The target is an acyl-CoA thioesterase from Bacteroidota.

Target sequence: MKSASDIFRHKSKIEIRFADIDAFNHVNNARYLTYFEQARIEYFNEIIGWNYDWSKQGIILARAEIDFIVPVNLNDEVYVHTRCSRLGKKSFDLEYKMTRKDANSEITVCSGKTVMVAFDYEMQKSIEIPDDWKKIIRSHEGMQD

Starting binder: SGYRRRRIIDLHYDDDEVVIRVRVHVTDDDGDVEKELVVRVPRSAIRNVVDVVVRAVLVLLSS

This is the structural model for those sequences.
């Protein structure tokens, strides 16, 4: 069985904070959306460029699906792998695989998907995904068309 | 302890507000629990919507 890291090309280290931990010594399930947000910010800034001007055009969240598999504790070394799995006209899907490092292996502790929509903040409207974003995402992900 | 916890969050953006529907389905050794919360926030929150969703989920789980 291939590990999910065989199909992901971007990996972010996640810093778990004491404030993220609930009374049962587990990361509060709500916090995983914040970890995914951190990972997609790194993903886009690394592939498009950290100097890109996000003030006028960006992405908004339309849908999130999250599956919690193994609880995460404060001392766990965790990463989020991010990829674009679908590239549409105005929307695209990002997939996330959160892993915990155990000695010589990584296990999947959480997986998710977000539907993102390209958005113009000045016009307050969804827009077609800019062509330069599509080119960069396709190149990074090895996508056709 | 083989079950997954699943969350589905849908956001609808209309002219004045963001409507956030959070559905939480938990299946574990204790049984099956499903909860739903609908939150309406101003469009000005659009850049901070993840924080709003996190707070809504925390409220849902605490009730």
């Amino acid at each position: 069985m291939k590990s999910a890291s065989d199909i992901f090309r971007h990996k972010s280290k996640i810093e778990i904070r004491f404030a993220d931990i609930d009374a049962f010594n587990h990361v509060n399930n709500a916090r995983y959306l914040t970890y995914f947000e951190q990972a997609r910010i790194e993903y886009f800034n690394e592939i498009i460029g950290w100097n890109y001007d996000w003030s006028k055009q960006g992405i908004i969240l339309a849908r999130a699906e999250i599956d919690f598999i193994v609880p995460v504790n404060l001392n766990d070394e965790v990463y989020v792998h991010t990829r674009c799995s679908r590239l549409g006209k105005k929307s695209f899907d990002l997939e996330y695989k959160m892993t915990r490092k155990d000695a010589n292996s990584e296990i999947t502790v959480c997986s998710g998907k977000t539907v993102m929509v390209a958005f113009d903040y000045e016009m307050q409207k969804s827009i077609e995904i800019p062509d330069d974003w599509k080119k960069i995402i396709r190149s990074h992900e090895g996508m056709q068309d | 302890s083989g079950y997954r916890r699943r969350r589905i969050i849908d956001l609808h953006y209309d002219d004045d507000e963001v409507v956030i529907r959070v559905r939480v389905h938990v299946t574990d050794d204790d049984g099956d629990v499903e909860k739903e919360l609908v939150v309406r926030v101003p469009r000005s929150a659009i850049r901070n919507v993840v924080d709003v969703v996190v707070r809504a989920v925390l409220v849902l789980l605490s009730s």

All structures and effects described here are computed predictions, not measurements.

## Variant 1

L11W+R47E+V54W replaces binder Leu11, which lies against target Leu61 and Ala62; Arg47, which contacts target Ser55 and Tyr121; and Val54, which rests on target Ala30. Carrying these mutations, the binder is predicted to attach less firmly. No reliable placement emerges; the tryptophans may be too bulky, but no mutation is isolated.

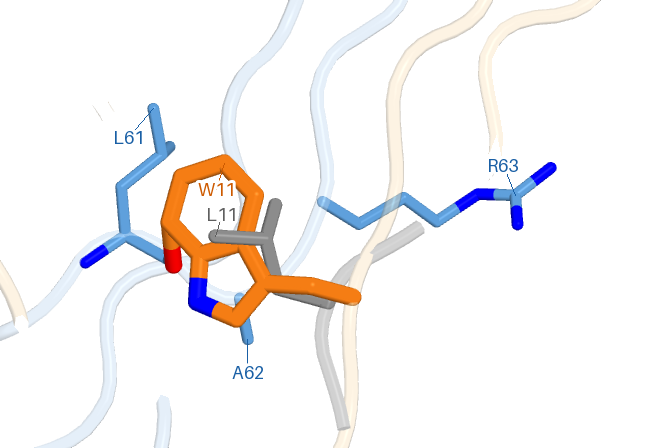
L11W beside target Leu61, Ala62 and Arg63, with the old side chain gray, the new one orange and target residues blue. Throughout, dashed lines are the polar contacts of just the one model drawn; the discussion ignores those that don't recur across predictions.

## Variant 2

V54R alone changes the helix valine over target Ala30. The prediction is a regression from the best design so far. The binder's position is uncertain, but a long, charged side chain probably suits this small nonpolar contact poorly.

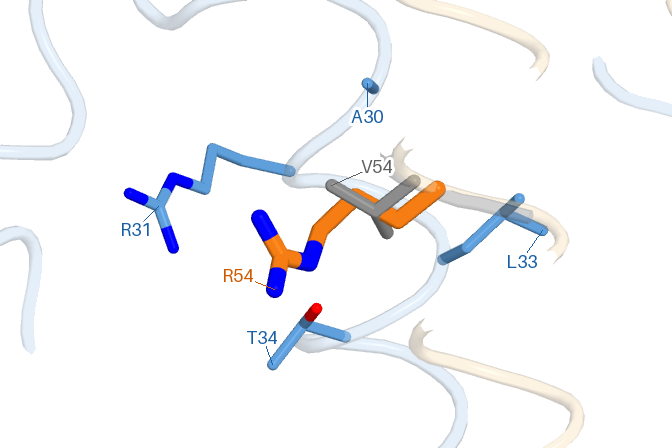
V54R with target Ala30, Arg31, Leu33 and Thr34.

## Variant 3

Consider I8V, at a first-strand residue that only grazes target Arg63, Ala64 and Glu65. Predicted affinity is essentially neither raised nor lowered. Although the binding mode is unresolved, the lost methyl group seems dispensable.

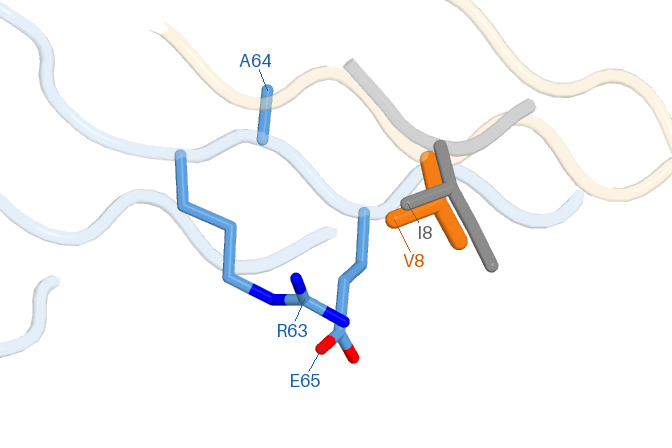
I8V with target Arg63, Ala64 and Glu65.

## Variant 4

Y13F removes the hydroxyl from a binder tyrosine that lies on target Ile60 and Leu61 and hydrogen-bonds to the Leu61 backbone. The binder is expected to attach less firmly. No dependable arrangement is found, but the hydroxyl may help anchor this end of the strand.

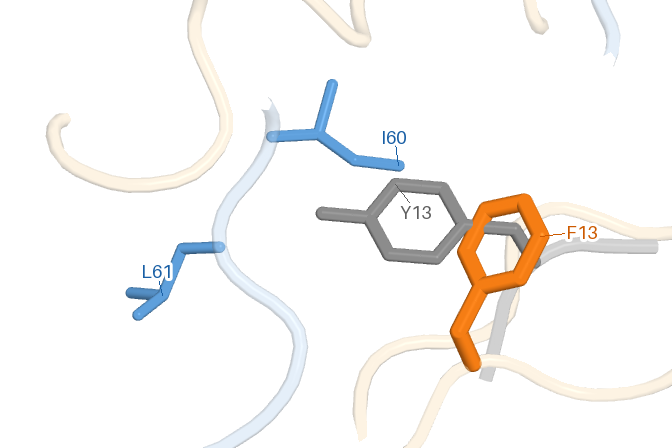
Y13F with target Ile60 and Leu61.

## Variant 5

I8V+I9N+D10S combines the Ile8 trim with changes to binder Ile9, which touches target Leu33 and Ala64, and Asp10, which forms a salt bridge with target Arg63. The computed result is a step back. The complex is poorly defined; since I8V alone was neutral, lost nonpolar packing or lost charge is the likelier cause.

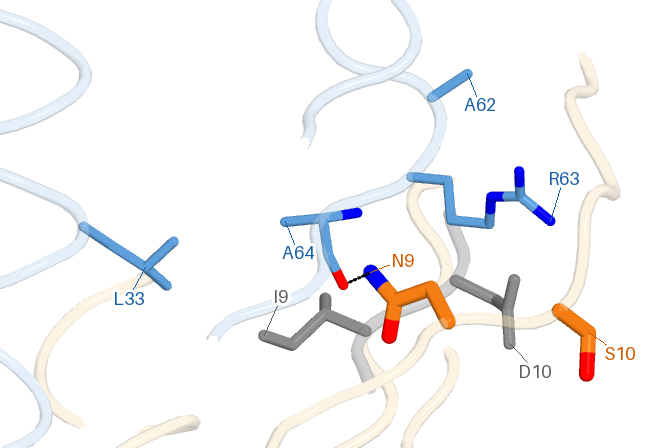
I9N and D10S with target Leu33, Ala62, Arg63 and Ala64.

## Variant 6

Consider R5M+I8Y+I46L. Binder Arg5 pairs its backbone with target Phe68, Ile8 makes only glancing contact, and loop residue Ile46 nestles against target Ile60, Phe119 and Tyr121. Predicted affinity is lowered. Without a trustworthy structure, the cause remains open.

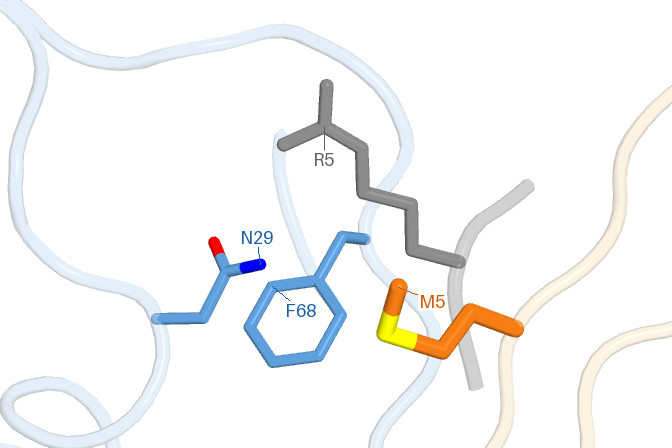
R5M with target Asn29 and Phe68.

## Variant 7

I8L swaps an isomer into the binder position skimming target Arg63 to Glu65. The binder is predicted to hold less firmly. Its placement is unclear, so contacts offer no explanation. Perhaps the strand prefers β-branched residues, a feature valine keeps and leucine lacks.

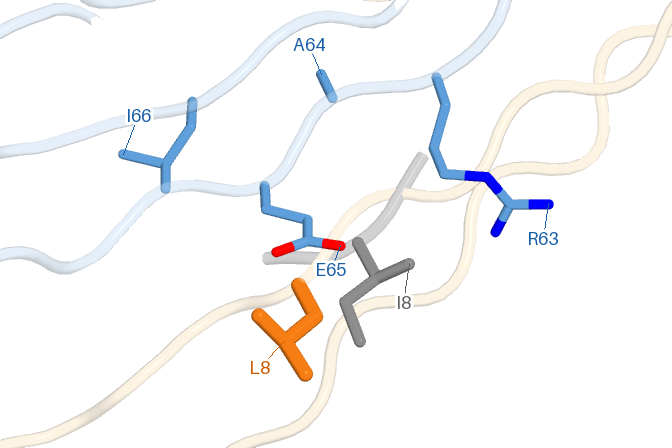
I8L with target Arg63, Ala64, Glu65 and Ile66.

## Variant 8

I9M+R43L+L58M alters binder Ile9, against target Leu33 and Ala64; Arg43, hydrogen-bonded to target Gln124; and Leu58, on target Ala30. The modelled outcome is a regression. No convincing complex forms. Leucine cannot make the arginine's side-chain hydrogen bonds, though either methionine could also contribute.

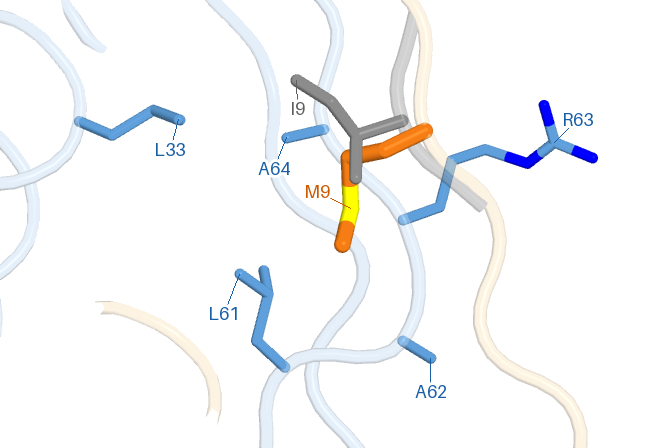
I9M with target Leu33 and Leu61 to Ala64.

## Variant 9

Consider R4K+I9A+L11Y. Binder Arg4 brushes target Asp67, while Ile9 and Leu11 cover target Leu33, Leu61, Ala62 and Ala64. Expected affinity falls, and the docking is uncertain. Shrinking one nonpolar residue while enlarging the next may spoil the fit.

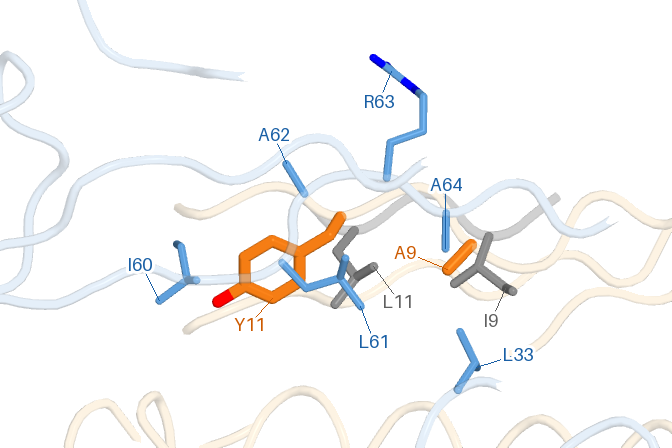
L11Y and I9A with target Leu33 and Ile60 to Ala64.

## Variant 10

R7I replaces a binder arginine that hydrogen-bonds to the backbone of target Asn29, leans on Asn29 and Phe68, and pairs its backbone with Ile66. The binder is predicted to attach far more firmly, and R7I is carried forward.

Ile7 keeps the backbone pairing and the Phe68 contact. Binder Arg5 now hydrogen-bonds to Asn29, while Val50 loses contact with target Leu33. A compact, strand-favoring hydrocarbon probably suits the aromatic ring better than a flexible, charged chain does.

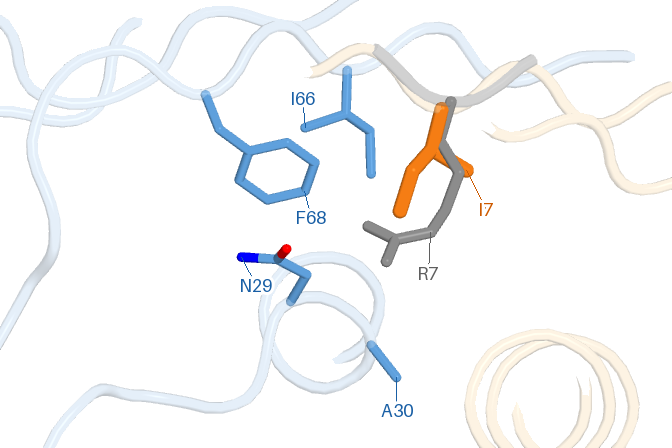
R7I with target Asn29, Ala30, Ile66 and Phe68.

## Variant 11

V57Y enlarges a helix residue resting on target Ala30. The prediction is a large regression from the best design so far. Tyr57 touches Ala30 and hydrogen-bonds to target Asn29, while target Leu33 exchanges binder Val54 for Val50 and Val53. The ring may displace the helix, at a cost the added hydrogen bond does not repay.

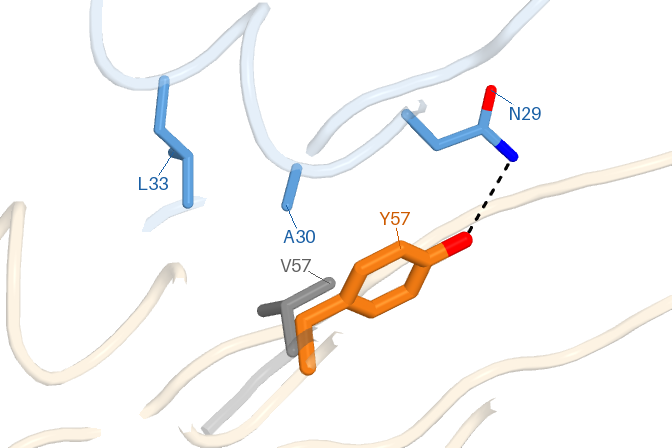
V57Y with target Asn29, Ala30 and Leu33.

## Variant 12

Consider I9Q+Y13I+R47V. Binder Ile9 contacts target Leu33 and Ala64, Tyr13 holds target Ile60 and Leu61, and Arg47 reaches target Ser55 and Tyr121. Predicted affinity drops sharply.

Gln9 adds hydrogen bonds to the target backbone but leaves Leu33. Ile13 scarcely reaches Ile60, Val47 retains only Tyr121, and binder Leu11 slips off target Leu61. Weakened packing at this end of the strand plausibly outweighs the new bonds.

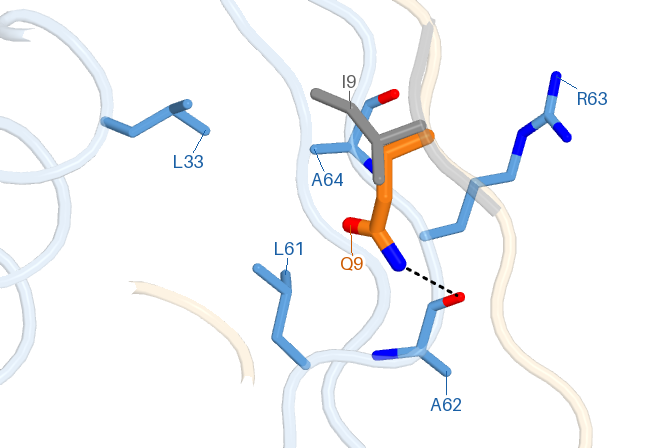
I9Q with target Leu33 and Leu61 to Ala64.

## Variant 13

I7V+R23H+V49L changes binder Ile7, on target Phe68; Arg23, near the like charge of target Arg63; and Val49, which has no lasting target contact. The binder is expected to attach less firmly. Val7 keeps the same partners, and neither His23 nor Leu49 engages the target consistently. These contacts do not explain the loss, although valine may cover Phe68 less fully.

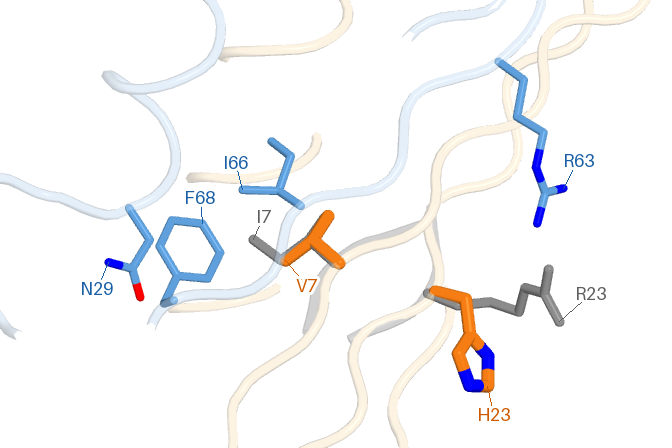
I7V and R23H with target Asn29, Arg63, Ile66 and Phe68.

## Variant 14

R5E+I9V+L58E alters binder Arg5, which contacts target Asn29 and Phe68; Ile9, against target Leu33 and Ala64; and Leu58, on target Ala30. The computed result improves on the best design so far, and all three mutations are kept.

Glu5 preserves the arginine's contacts, Val9 retains only the backbone pairing with Ala64, and Glu58 lightly touches target Asn28, Ala30 and Arg31. Binder Asn48 gains a hydrogen bond to target Glu37 and Val50 returns to Leu33, while Ile46 leaves target Ile60 and Phe119. The helix may sit better, or the added negative charge may suit Arg31, but no single mutation can be credited.

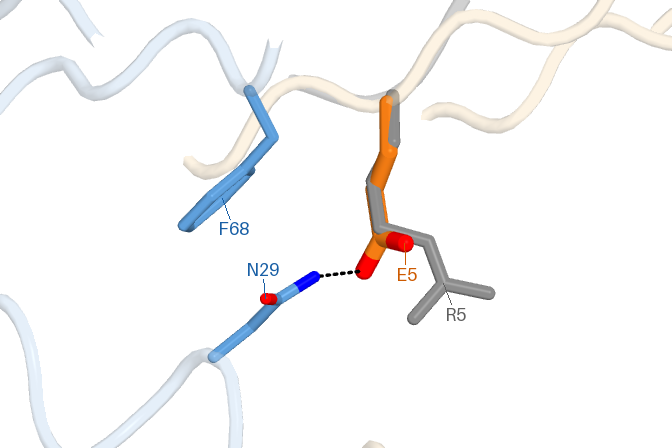
R5E with target Asn29 and Phe68.

## Variant 15

Consider L11I+L61R+S62A. Binder Leu11 lies on target Leu61 and Ala62, the binder's own Leu61 touches target Asn29, and Ser62 has no steady partner. Predicted affinity is about unchanged, so the mutations are not kept. Ile11 reproduces the leucine's contacts, and binder Arg61 adds a hydrogen bond to target Asn28, perhaps too exposed to water to matter.

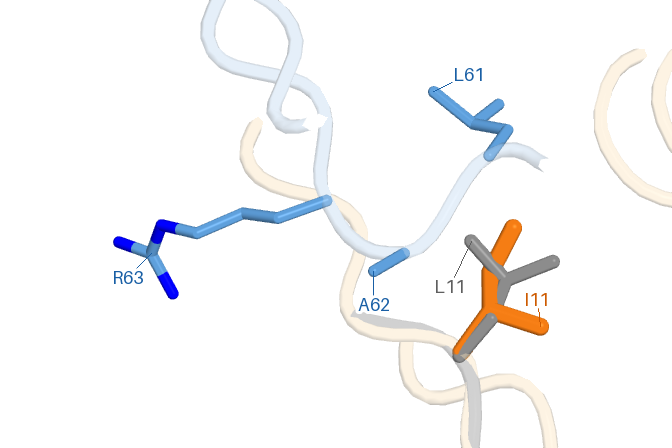
L11I with target Leu61, Ala62 and Arg63.

## Variant 16

L11I+V22A+L61R repeats the changes facing target Leu61, Ala62 and Asn29, and shortens binder Val22, a second-strand residue without stable target contact. The binder is predicted to attach with about equal firmness, and the best design so far stands. The Asn28 hydrogen bond recurs and Ala22 makes no lasting contact, suggesting again that these substitutions are merely tolerated.

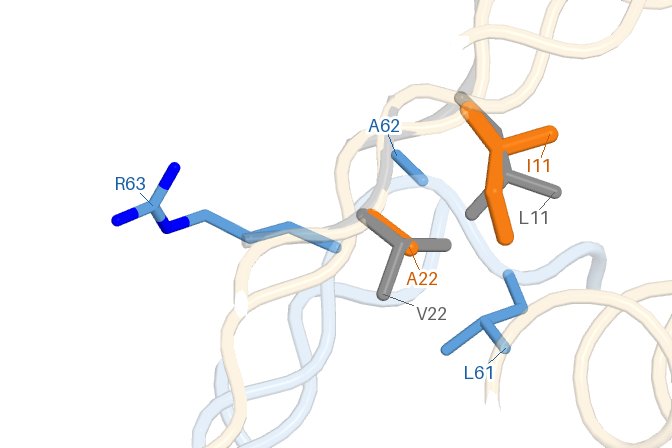
L11I and V22A, shown with target Leu61, Ala62 and Arg63.

## Variant 17

I7L+D10E+L11F changes binder Ile7, on target Phe68; Asp10, paired with target Arg63; and Leu11, on target Leu61 and Ala62. The modelled outcome is a regression.

Leu7 extends to target Leu33 and Ile66, Glu10 keeps the salt bridge, and Phe11 also touches Arg63. Binder Ile46 regains its earlier contacts, but Asn48 loses target Glu37 and Val54 loses Leu33. The reshaped strand surface may push the helix out of position.

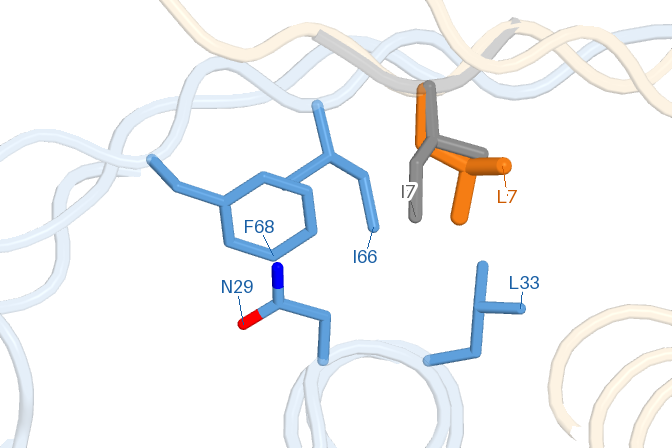
I7L with target Asn29, Leu33, Ile66 and Phe68.

## What the target favors

The best design overall is variant 14, carrying R5E+R7I+I9V+L58E. It is predicted to bind far better than the start, with a confidently modelled interface.

Final binder: SGYRERIIVDLHYDDDEVVIRVRVHVTDDDGDVEKELVVRVPRSAIRNVVDVVVRAVEVLLSS

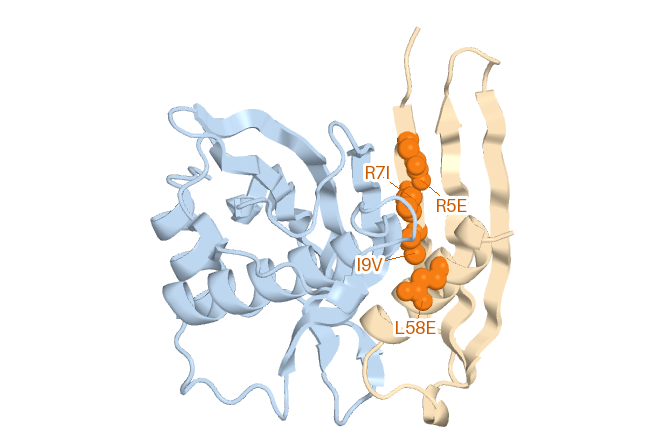
The final complex, with the target pale blue, the binder pale orange and side chains that differ from the start as orange spheres.

The predictions favor a binder strand that extends the target's sheet, with binder positions 5, 7, 9 and 11 pairing with the backbones of target Phe68, Ile66, Ala64 and Ala62. Isoleucine at 7, against Phe68, is the clearest gain. Isoleucine or valine suits 8 and 9, leucine or isoleucine suits 11, and 13 prefers tyrosine with its hydroxyl. Binder Arg6 complements target Glu65 and Asp67, and Asp10 complements target Arg63, though neither was tested alone.

On the binder's helix, the predictions favor compact nonpolar residues, with valines at 50, 54 and 57 covering target Ala30 and Leu33. They argue against arginine at 7 or 54, tyrosine at 57 and leucine at 8. Aromatics at 11 and polar residues at 9 also look unpromising, although they appeared only in combinations. An extra hydrogen bond seems a poor trade when it disturbs the fit of strand or helix.